# Shaping a nanobody against a ClTI-1-like trypsin inhibitor

The target is trypsin inhibitor ClTI-1-like from Galeoidea, possibly a single domain of it: MGTVRTAPNYSSDEEPDCDDFPDLPVCPMFTKRVCGTDGMTYINRCNLCLYNWLNSAKVKIRYNGFCTKTRGEDEFY

The starting nanobody, numbered sequentially along its chain: EVQLVESGGGLVQPGGSLRLSCAASGFTFSDAAIAWFRQAPGKEREGVSGINIGSGSTYYADSVKGRFTISSDNAKNTVYLQMNSLRPEDTAVYYCARLTVGISGGVIYVDFGYWGKGTLVTVSS

Predicted structure:
């Protein structure tokens, strides 16, 4: 908390590593939420992979867990 | 109404080939994703292969890679599964399904939509 954060470091967004899921298009039903770079929460990483595949999208993982920040909370400039 | 109708199953010897068809209606085919599943007696339903029709991107289960090929014909609204080098363990009822996006409690998941009645493939001497 010392210095003012200028902005979240989105350059560290994580690739979802969809090759980790050899049974696609079947995903495990485990809940392990990830927050995507599109601001949406996915029930798990495998489902983010399917979402990208289904929608021809390139959503990456911003962080683990629910997307907890609104637009204003990420004003690290 | 979404409909998916499988056909092309039958009895085939080990090492043989079959082509399954999944005729689709009731949704925009050209931007959909369709997957094949199978269920052998006494076993859980498992994924086999899938295709994103708009991009042409495909998935295959490790157990069928190199033997099965998924494809589509947009003019006929049909997805095919070409099954080569068939083995007795490929014996199952084969289903096609449309993948859809759901949202529950603000959380995105991908689920399987409508299932047909399936088509039986038997690989036996």
């Amino acid at each position: 908390m010392g210095t003012v954060r200028t902005a979240p470091n989105y350059s560290s967004d994580e690739e979802p590593d969809c090759d980790d899921f050899p049974d696609l298009p079947v995903c495990p039903m485990f809940t392990k939420r990830v927050c995507g770079t599109d601001g949406m929460t996915y029930i798990n990483r495998c489902n983010l992979c399917l979402y990208n595949w289904l929608n021809s999208a390139k959503v990456k993982i911003r962080y683990n867990g629910f997307c907890t920040k609104t637009r204003g909370e990420d004003e690290f400039y | 109404e979404v409909q998916l109708v499988e056909s092309g199953g039958g009895l085939v010897q080990p090492g043989g080939s079959l082509r399954l068809s999944c005729a689709a209606s009731g949704f925009t085919f050209s931007d959909a994703a369709i997957a094949w599943f199978r269920q052998a007696p006494g076993k859980e339903r498992e994924g086999v292969s899938g295709i994103n029709i708009g991009s042409g991107s495909t998935y295959y289960a490790d157990s069928v890679k190199g033997r099965f090929t998924i494809s589509s014909d947009n003019a006929k609204n049909t997805v095919y599964l070409q099954m080569n080098s068939l083995r007795p363990e490929d014996t199952a009822v084969y289903y096609c399904a449309r993948l859809t996006v759901g949202i529950s409690g603000g959380v995105i998941y991908v689920d399987f939509g409508y299932w047909g009645k399936g088509t039986l493939v038997t690989v036996s001497s």

Every structure and outcome here is a computer prediction, with no laboratory measurement behind it.

## The loops facing the target's helix

In the first round, does predicted binding drop when S57W and L99A are made together?

Result: No, it climbs, and the pair enters the baseline. In CDR2, the binder's Ser57 hydrogen-bonds to target Trp53. Trp57 keeps a hydrogen bond through its backbone and also packs against target Asn52 and Trp53. In CDR3, Leu99 only grazes the target, whereas Ala99 sits against target Leu54. Added aromatic surface and reduced crowding may both help, but neither change is tested alone.

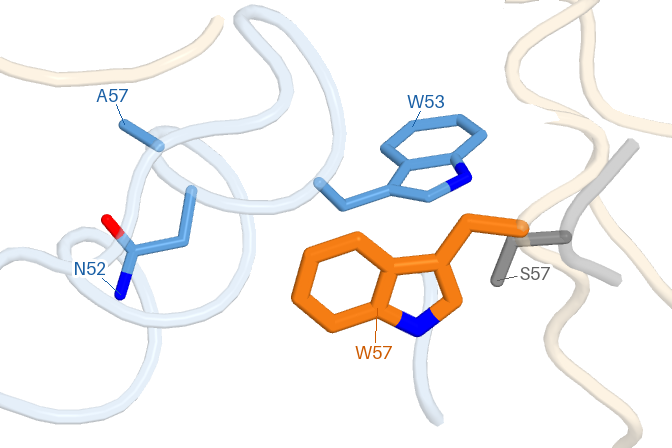
S57W beside target Asn52, Trp53 and Ala57, with the old side chain gray, the new one orange and the target's residues blue. Here and below, any dashes link polar atoms that lie close in one sampled model; a bond that most other predictions lack is treated as absent in the text.

Could you say whether A33P, in CDR1, is a favourable change?

Result: No, it is predicted to be strongly unfavourable. Ala33 touches target Trp53 and Leu54, while proline reaches only Leu54. The binder's Asn52 also loses hydrogen bonds to target Ser56 and the Trp53 backbone, suggesting that the rigid ring disturbs the neighbouring loop.

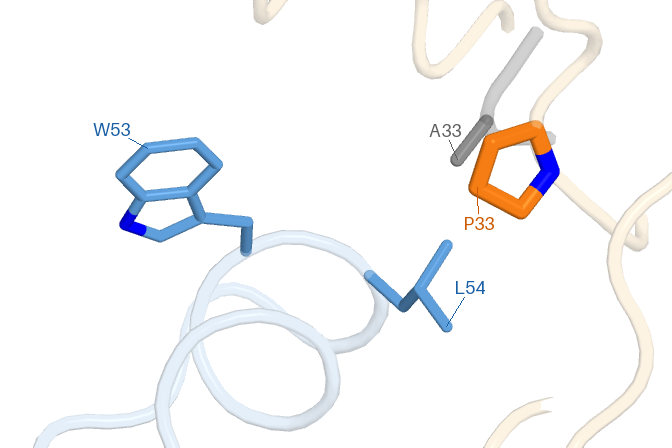
A33P with target Trp53 and Leu54.

Does V101I, in CDR3, improve binding, or is it a liability?

Result: Neither; it is modelled as neutral, and Val101 stays. Both side chains rest on target Tyr51 and Leu54, so the extra carbon finds no new partner.

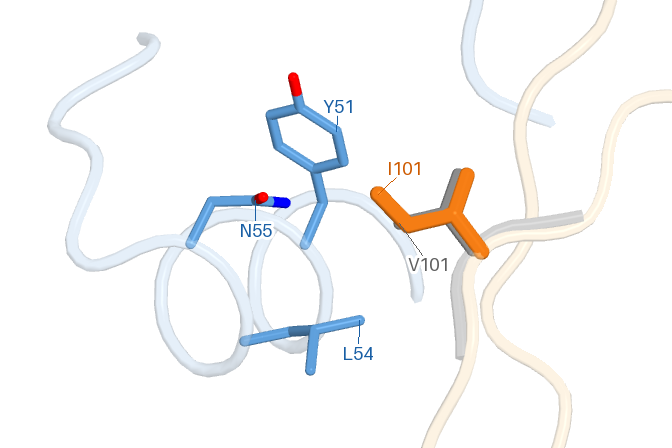
V101I with target Tyr51, Leu54 and Asn55.

Does F112L, also in CDR3, enhance binding?

Result: No, it sharply reduces predicted binding. Phe112 lies against target Pro25 and Trp53, but leucine loses Trp53 and hardly reaches Pro25. The binder's Val110 also slips off target Tyr51. A broad aromatic ring seems necessary to span this space.

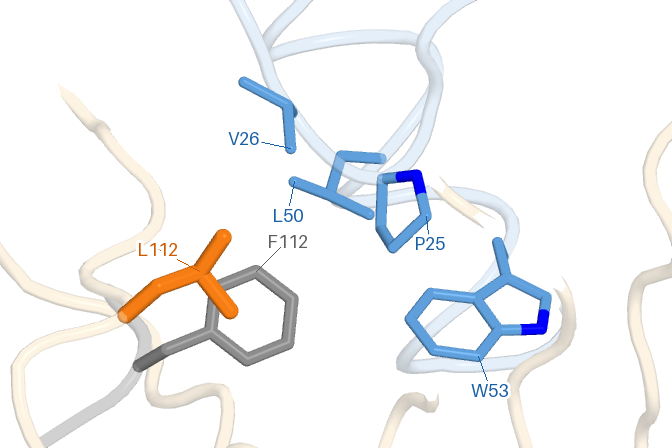
F112L with target Pro25, Val26, Leu50 and Trp53.

## CDR2 and other positions around the interface

In which direction does T58A, in CDR2, shift affinity?

Result: Upward; predicted affinity rises, and Ala58 joins the baseline. Neither threonine nor alanine makes a lasting contact with the target here, so the contacts do not explain the gain.

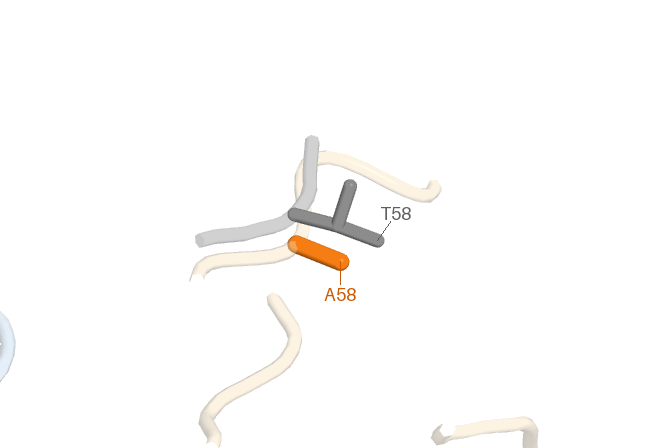
T58A, with no target residue near enough to draw.

Judge the Y109H variant in CDR3: does binding drop?

Result: No, predicted binding holds steady, and the baseline keeps Tyr109. Both rings lean on target Ile43, a contact that the smaller, more polar histidine apparently serves about equally well.

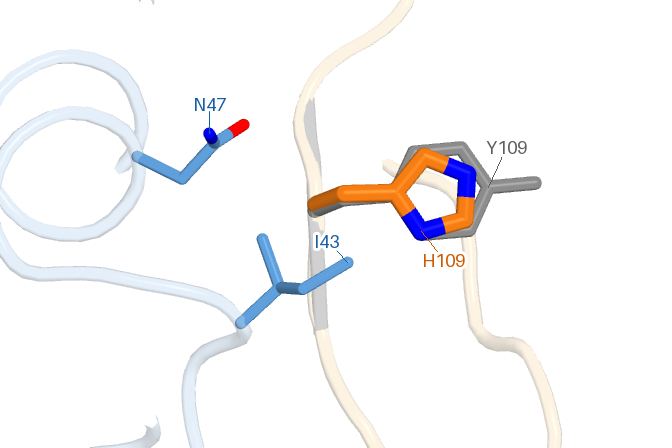
Y109H with target Ile43 and Asn47.

Are A35S in CDR1 and I51N in CDR2 favourable together?

Result: No, the pair is computed to be unfavourable. Binder position 35 still meets target Pro25, position 51 still just brushes target Trp53, and the binder's Phe37 even gains contact with Pro25. The contacts leave the loss unexplained. Placing polar groups at normally buried nanobody positions may be costly, but neither change can be singled out.

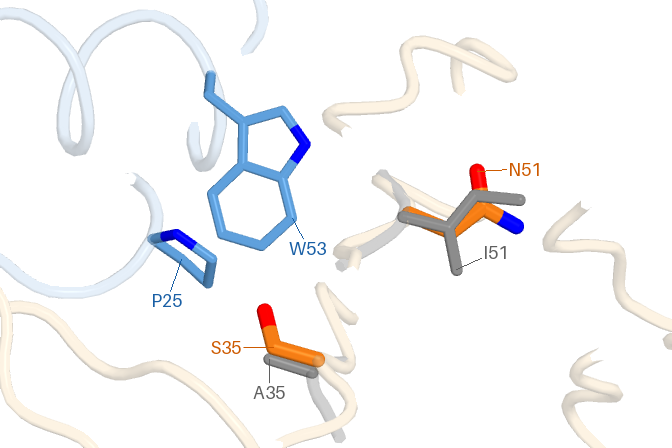
A35S and I51N with target Pro25 and Trp53.

Does Y59I, in CDR2, help binding, or is it a liability?

Result: It improves predicted binding and enters the baseline. Tyr59 touches target Leu24 and Trp53, whereas Ile59 packs against Pro25 and Trp53. The binder's Asn52 gives up its packing on Trp53, but its Phe37 now reaches target Pro25, its Ala61 meets target Asp23, and its Ser55 hydrogen-bonds to target Ser56. The compact hydrophobic side chain may let the target settle closer.

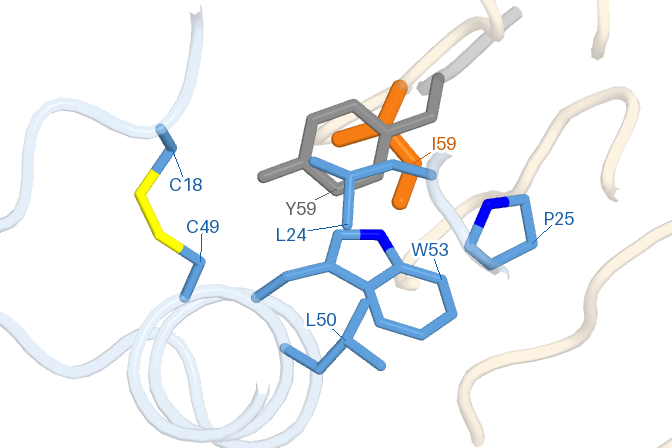
Y59I among target residues including Leu24, Pro25, Leu50 and Trp53.

## CDR3 and the tip of CDR2

Does I108G, in CDR3, enhance binding?

Result: No, it reduces modelled binding. Ile108 pairs its backbone with target Thr41 and Ile43, in the manner of an added strand, while its side chain covers target Met40, Tyr42 and Tyr51. Glycine keeps the hydrogen bonds but loses all that packing. A new contact between binder Tyr109 and target Asn47 does not compensate.

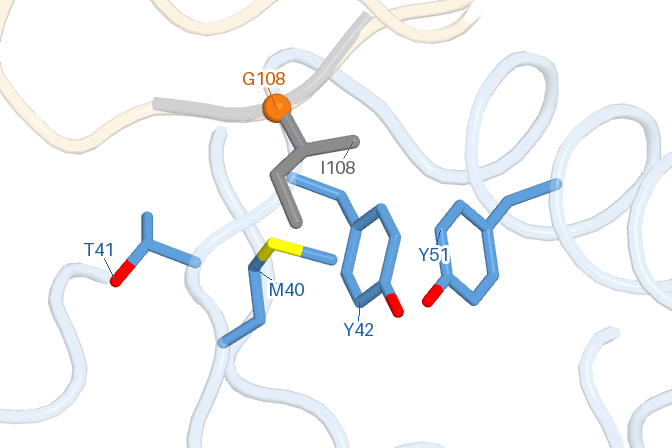
I108G with target Met40, Thr41, Tyr42 and Tyr51.

Which way does A99I, in CDR3, move affinity?

Result: Downward; affinity is expected to fall steeply. Isoleucine touches target Trp53 and Leu54, as Ala99 does in this baseline, but its neighbours suffer. Binder Ala33 leaves target Leu54, binder Trp57 leaves target Asn52, and binder Ser55 loses its hydrogen bond. The binder's Glu46 also comes near the like-charged target Asp23. The extra bulk probably pushes the partners out of alignment.

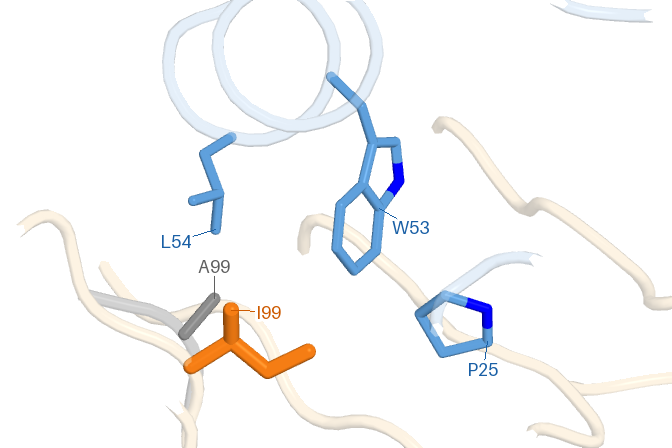
A99I with target Pro25, Trp53 and Leu54.

With N52M and S55Y together in CDR2, does binding drop?

Result: Yes, predicted binding drops a long way. The binder's Asn52 hydrogen-bonds to the backbone of target Trp53 and Leu54, and both it and Ser55 bond to target Ser56. Methionine and tyrosine replace these bonds with packing alone, and binder Ala99 and Phe112 lose hold of Trp53. The end of the target's helix seems to favor small polar partners, though the two effects cannot be separated.

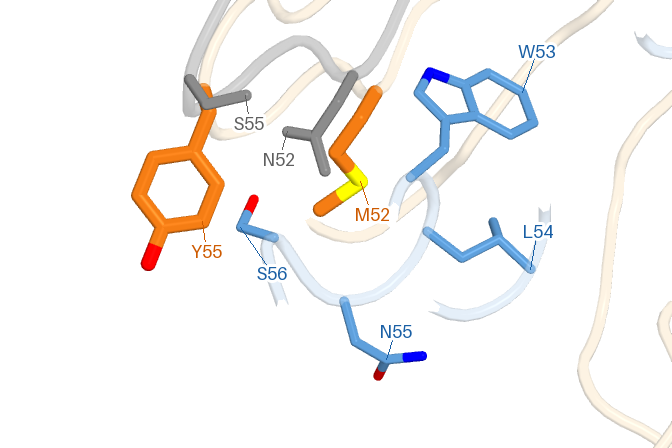
N52M and S55Y with target Trp53, Leu54, Asn55 and Ser56.

Would you call N52S combined with F112L favourable?

Result: No, the prediction is strongly unfavourable. Of the hydrogen bonds made by binder Asn52, serine keeps only the one to the target's Leu54 backbone. Leu112 loses target Leu50 and Trp53 and scarcely meets Pro25, while binder Ala61 parts from target Asp23 and Leu24. F112L is very costly alone in an earlier round, so the serine's share is unclear.

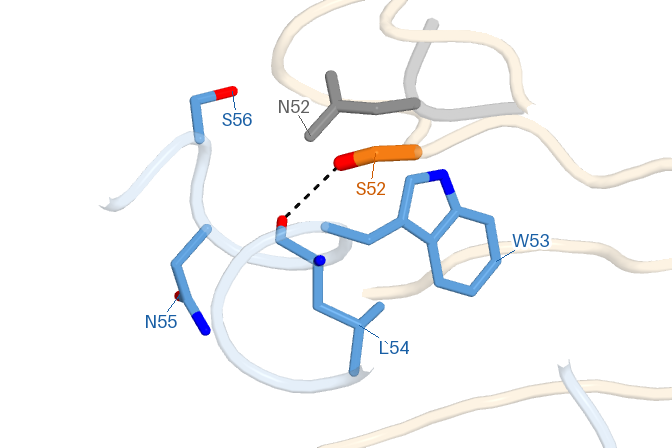
N52S with target Trp53, Leu54, Asn55 and Ser56.

## The CDR3 strand and the base of CDR2

Is I108P an improvement or a liability?

Result: It is a severe liability for predicted binding. Proline has no backbone NH to donate, and the pairing with target Thr41 and Ile43 disappears. Of isoleucine's packing partners, only target Met40 remains. Binder Val110 also loses its backbone bond to target Asn47, suggesting that the disruption spreads along CDR3.

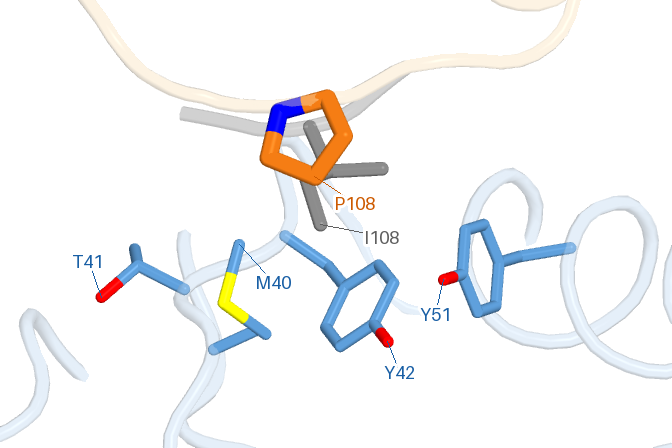
I108P with target Met40, Thr41, Tyr42 and Tyr51.

Does V110I strengthen binding?

Result: No, computed binding is essentially unaltered, and Val110 stays. Isoleucine preserves the backbone bond to target Asn47 and the packing on target Leu50 and Tyr51, losing the Leu54 contact at no evident cost.

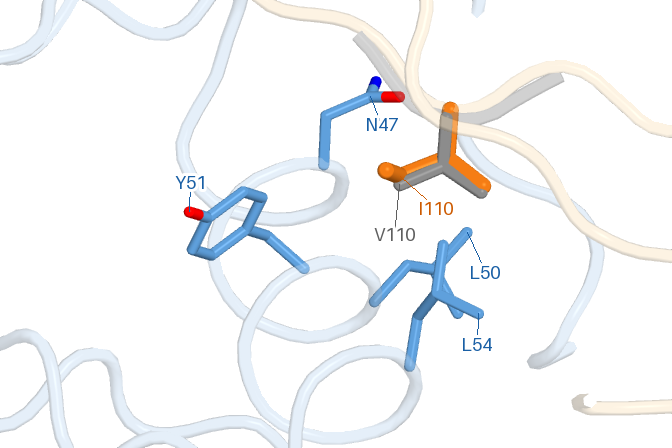
V110I with target Asn47, Leu50, Tyr51 and Leu54.

In which direction does G50V, in CDR2, shift affinity?

Result: Downward; predicted affinity falls heavily. Gly50 only skims target Trp53, while valine presses on both Trp53 and Pro25. Yet binder Trp57 loses its backbone bond to Trp53 and its contact with target Asn52, and binder Ser55 no longer bonds to target Ser56. Valine probably takes up room that the target's tryptophan needs.

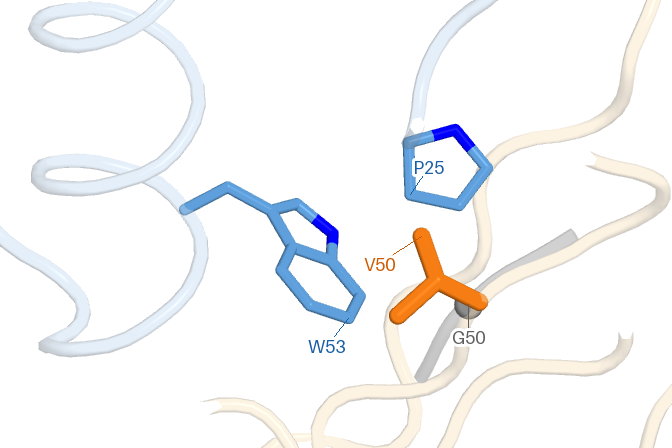
G50V with target Pro25 and Trp53.

Judge the I108E variant: does binding drop?

Result: Yes, modelled binding drops sharply. Glutamate retains the backbone pairing and the contacts with target Met40 and Tyr42 but loses Tyr51, and binder Phe112 leaves target Leu50. Since glycine does less harm, placing a charge on this largely nonpolar patch probably costs more than leaving it uncovered.

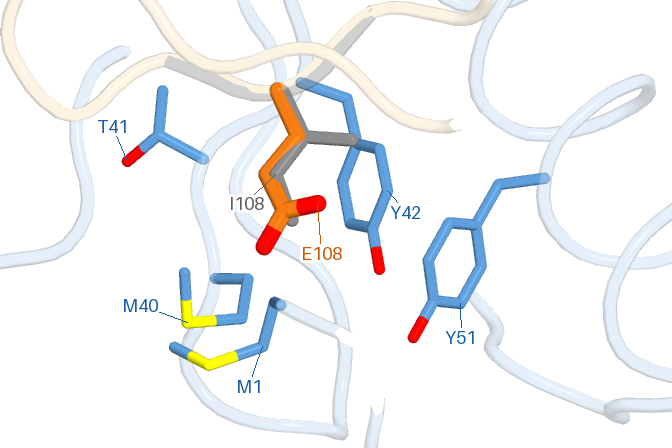
I108E among target residues including Met40, Thr41, Tyr42 and Tyr51.

## What this target wants from a binder

The best design carries S57W, T58A, Y59I and L99A, and is predicted to bind far better than the start, with a confidently modelled interface.

Its sequence is: EVQLVESGGGLVQPGGSLRLSCAASGFTFSDAAIAWFRQAPGKEREGVSGINIGSGWAIYADSVKGRFTISSDNAKNTVYLQMNSLRPEDTAVYYCARATVGISGGVIYVDFGYWGKGTLVTVSS

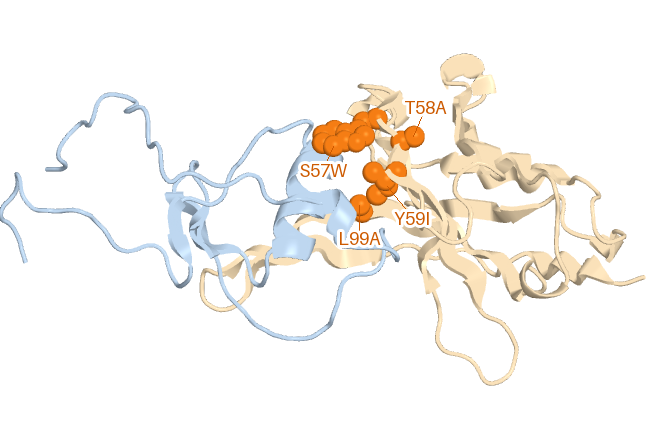
The whole final complex, with the target pale blue, the binder pale orange and the side chains that differ from the start as orange spheres.

The predictions favor a close hydrophobic fit around target Trp53 and Pro25. The binder supplies it with aromatic Phe112, compact Ile59 and Trp57, while small Ala33, Gly50 and Ala99 appear to leave the necessary room. At the end of the target's helix, they favor keeping the hydrogen bonds of binder Asn52 and Ser55. Ala58 is also preferred, for reasons the contacts do not reveal.

Along the target's strand, the predictions favor a hydrophobic side chain at binder position 108, covering target Met40, Tyr42 and Tyr51, on a backbone able to pair with Thr41 and Ile43. Binder positions 101, 109 and 110 tolerate conservative changes without gaining from them.

The predictions argue against proline at binder positions 33 and 108, glycine or glutamate at 108, branched bulk at 50 and 99, leucine at 112, and the paired polar changes at 35 and 51.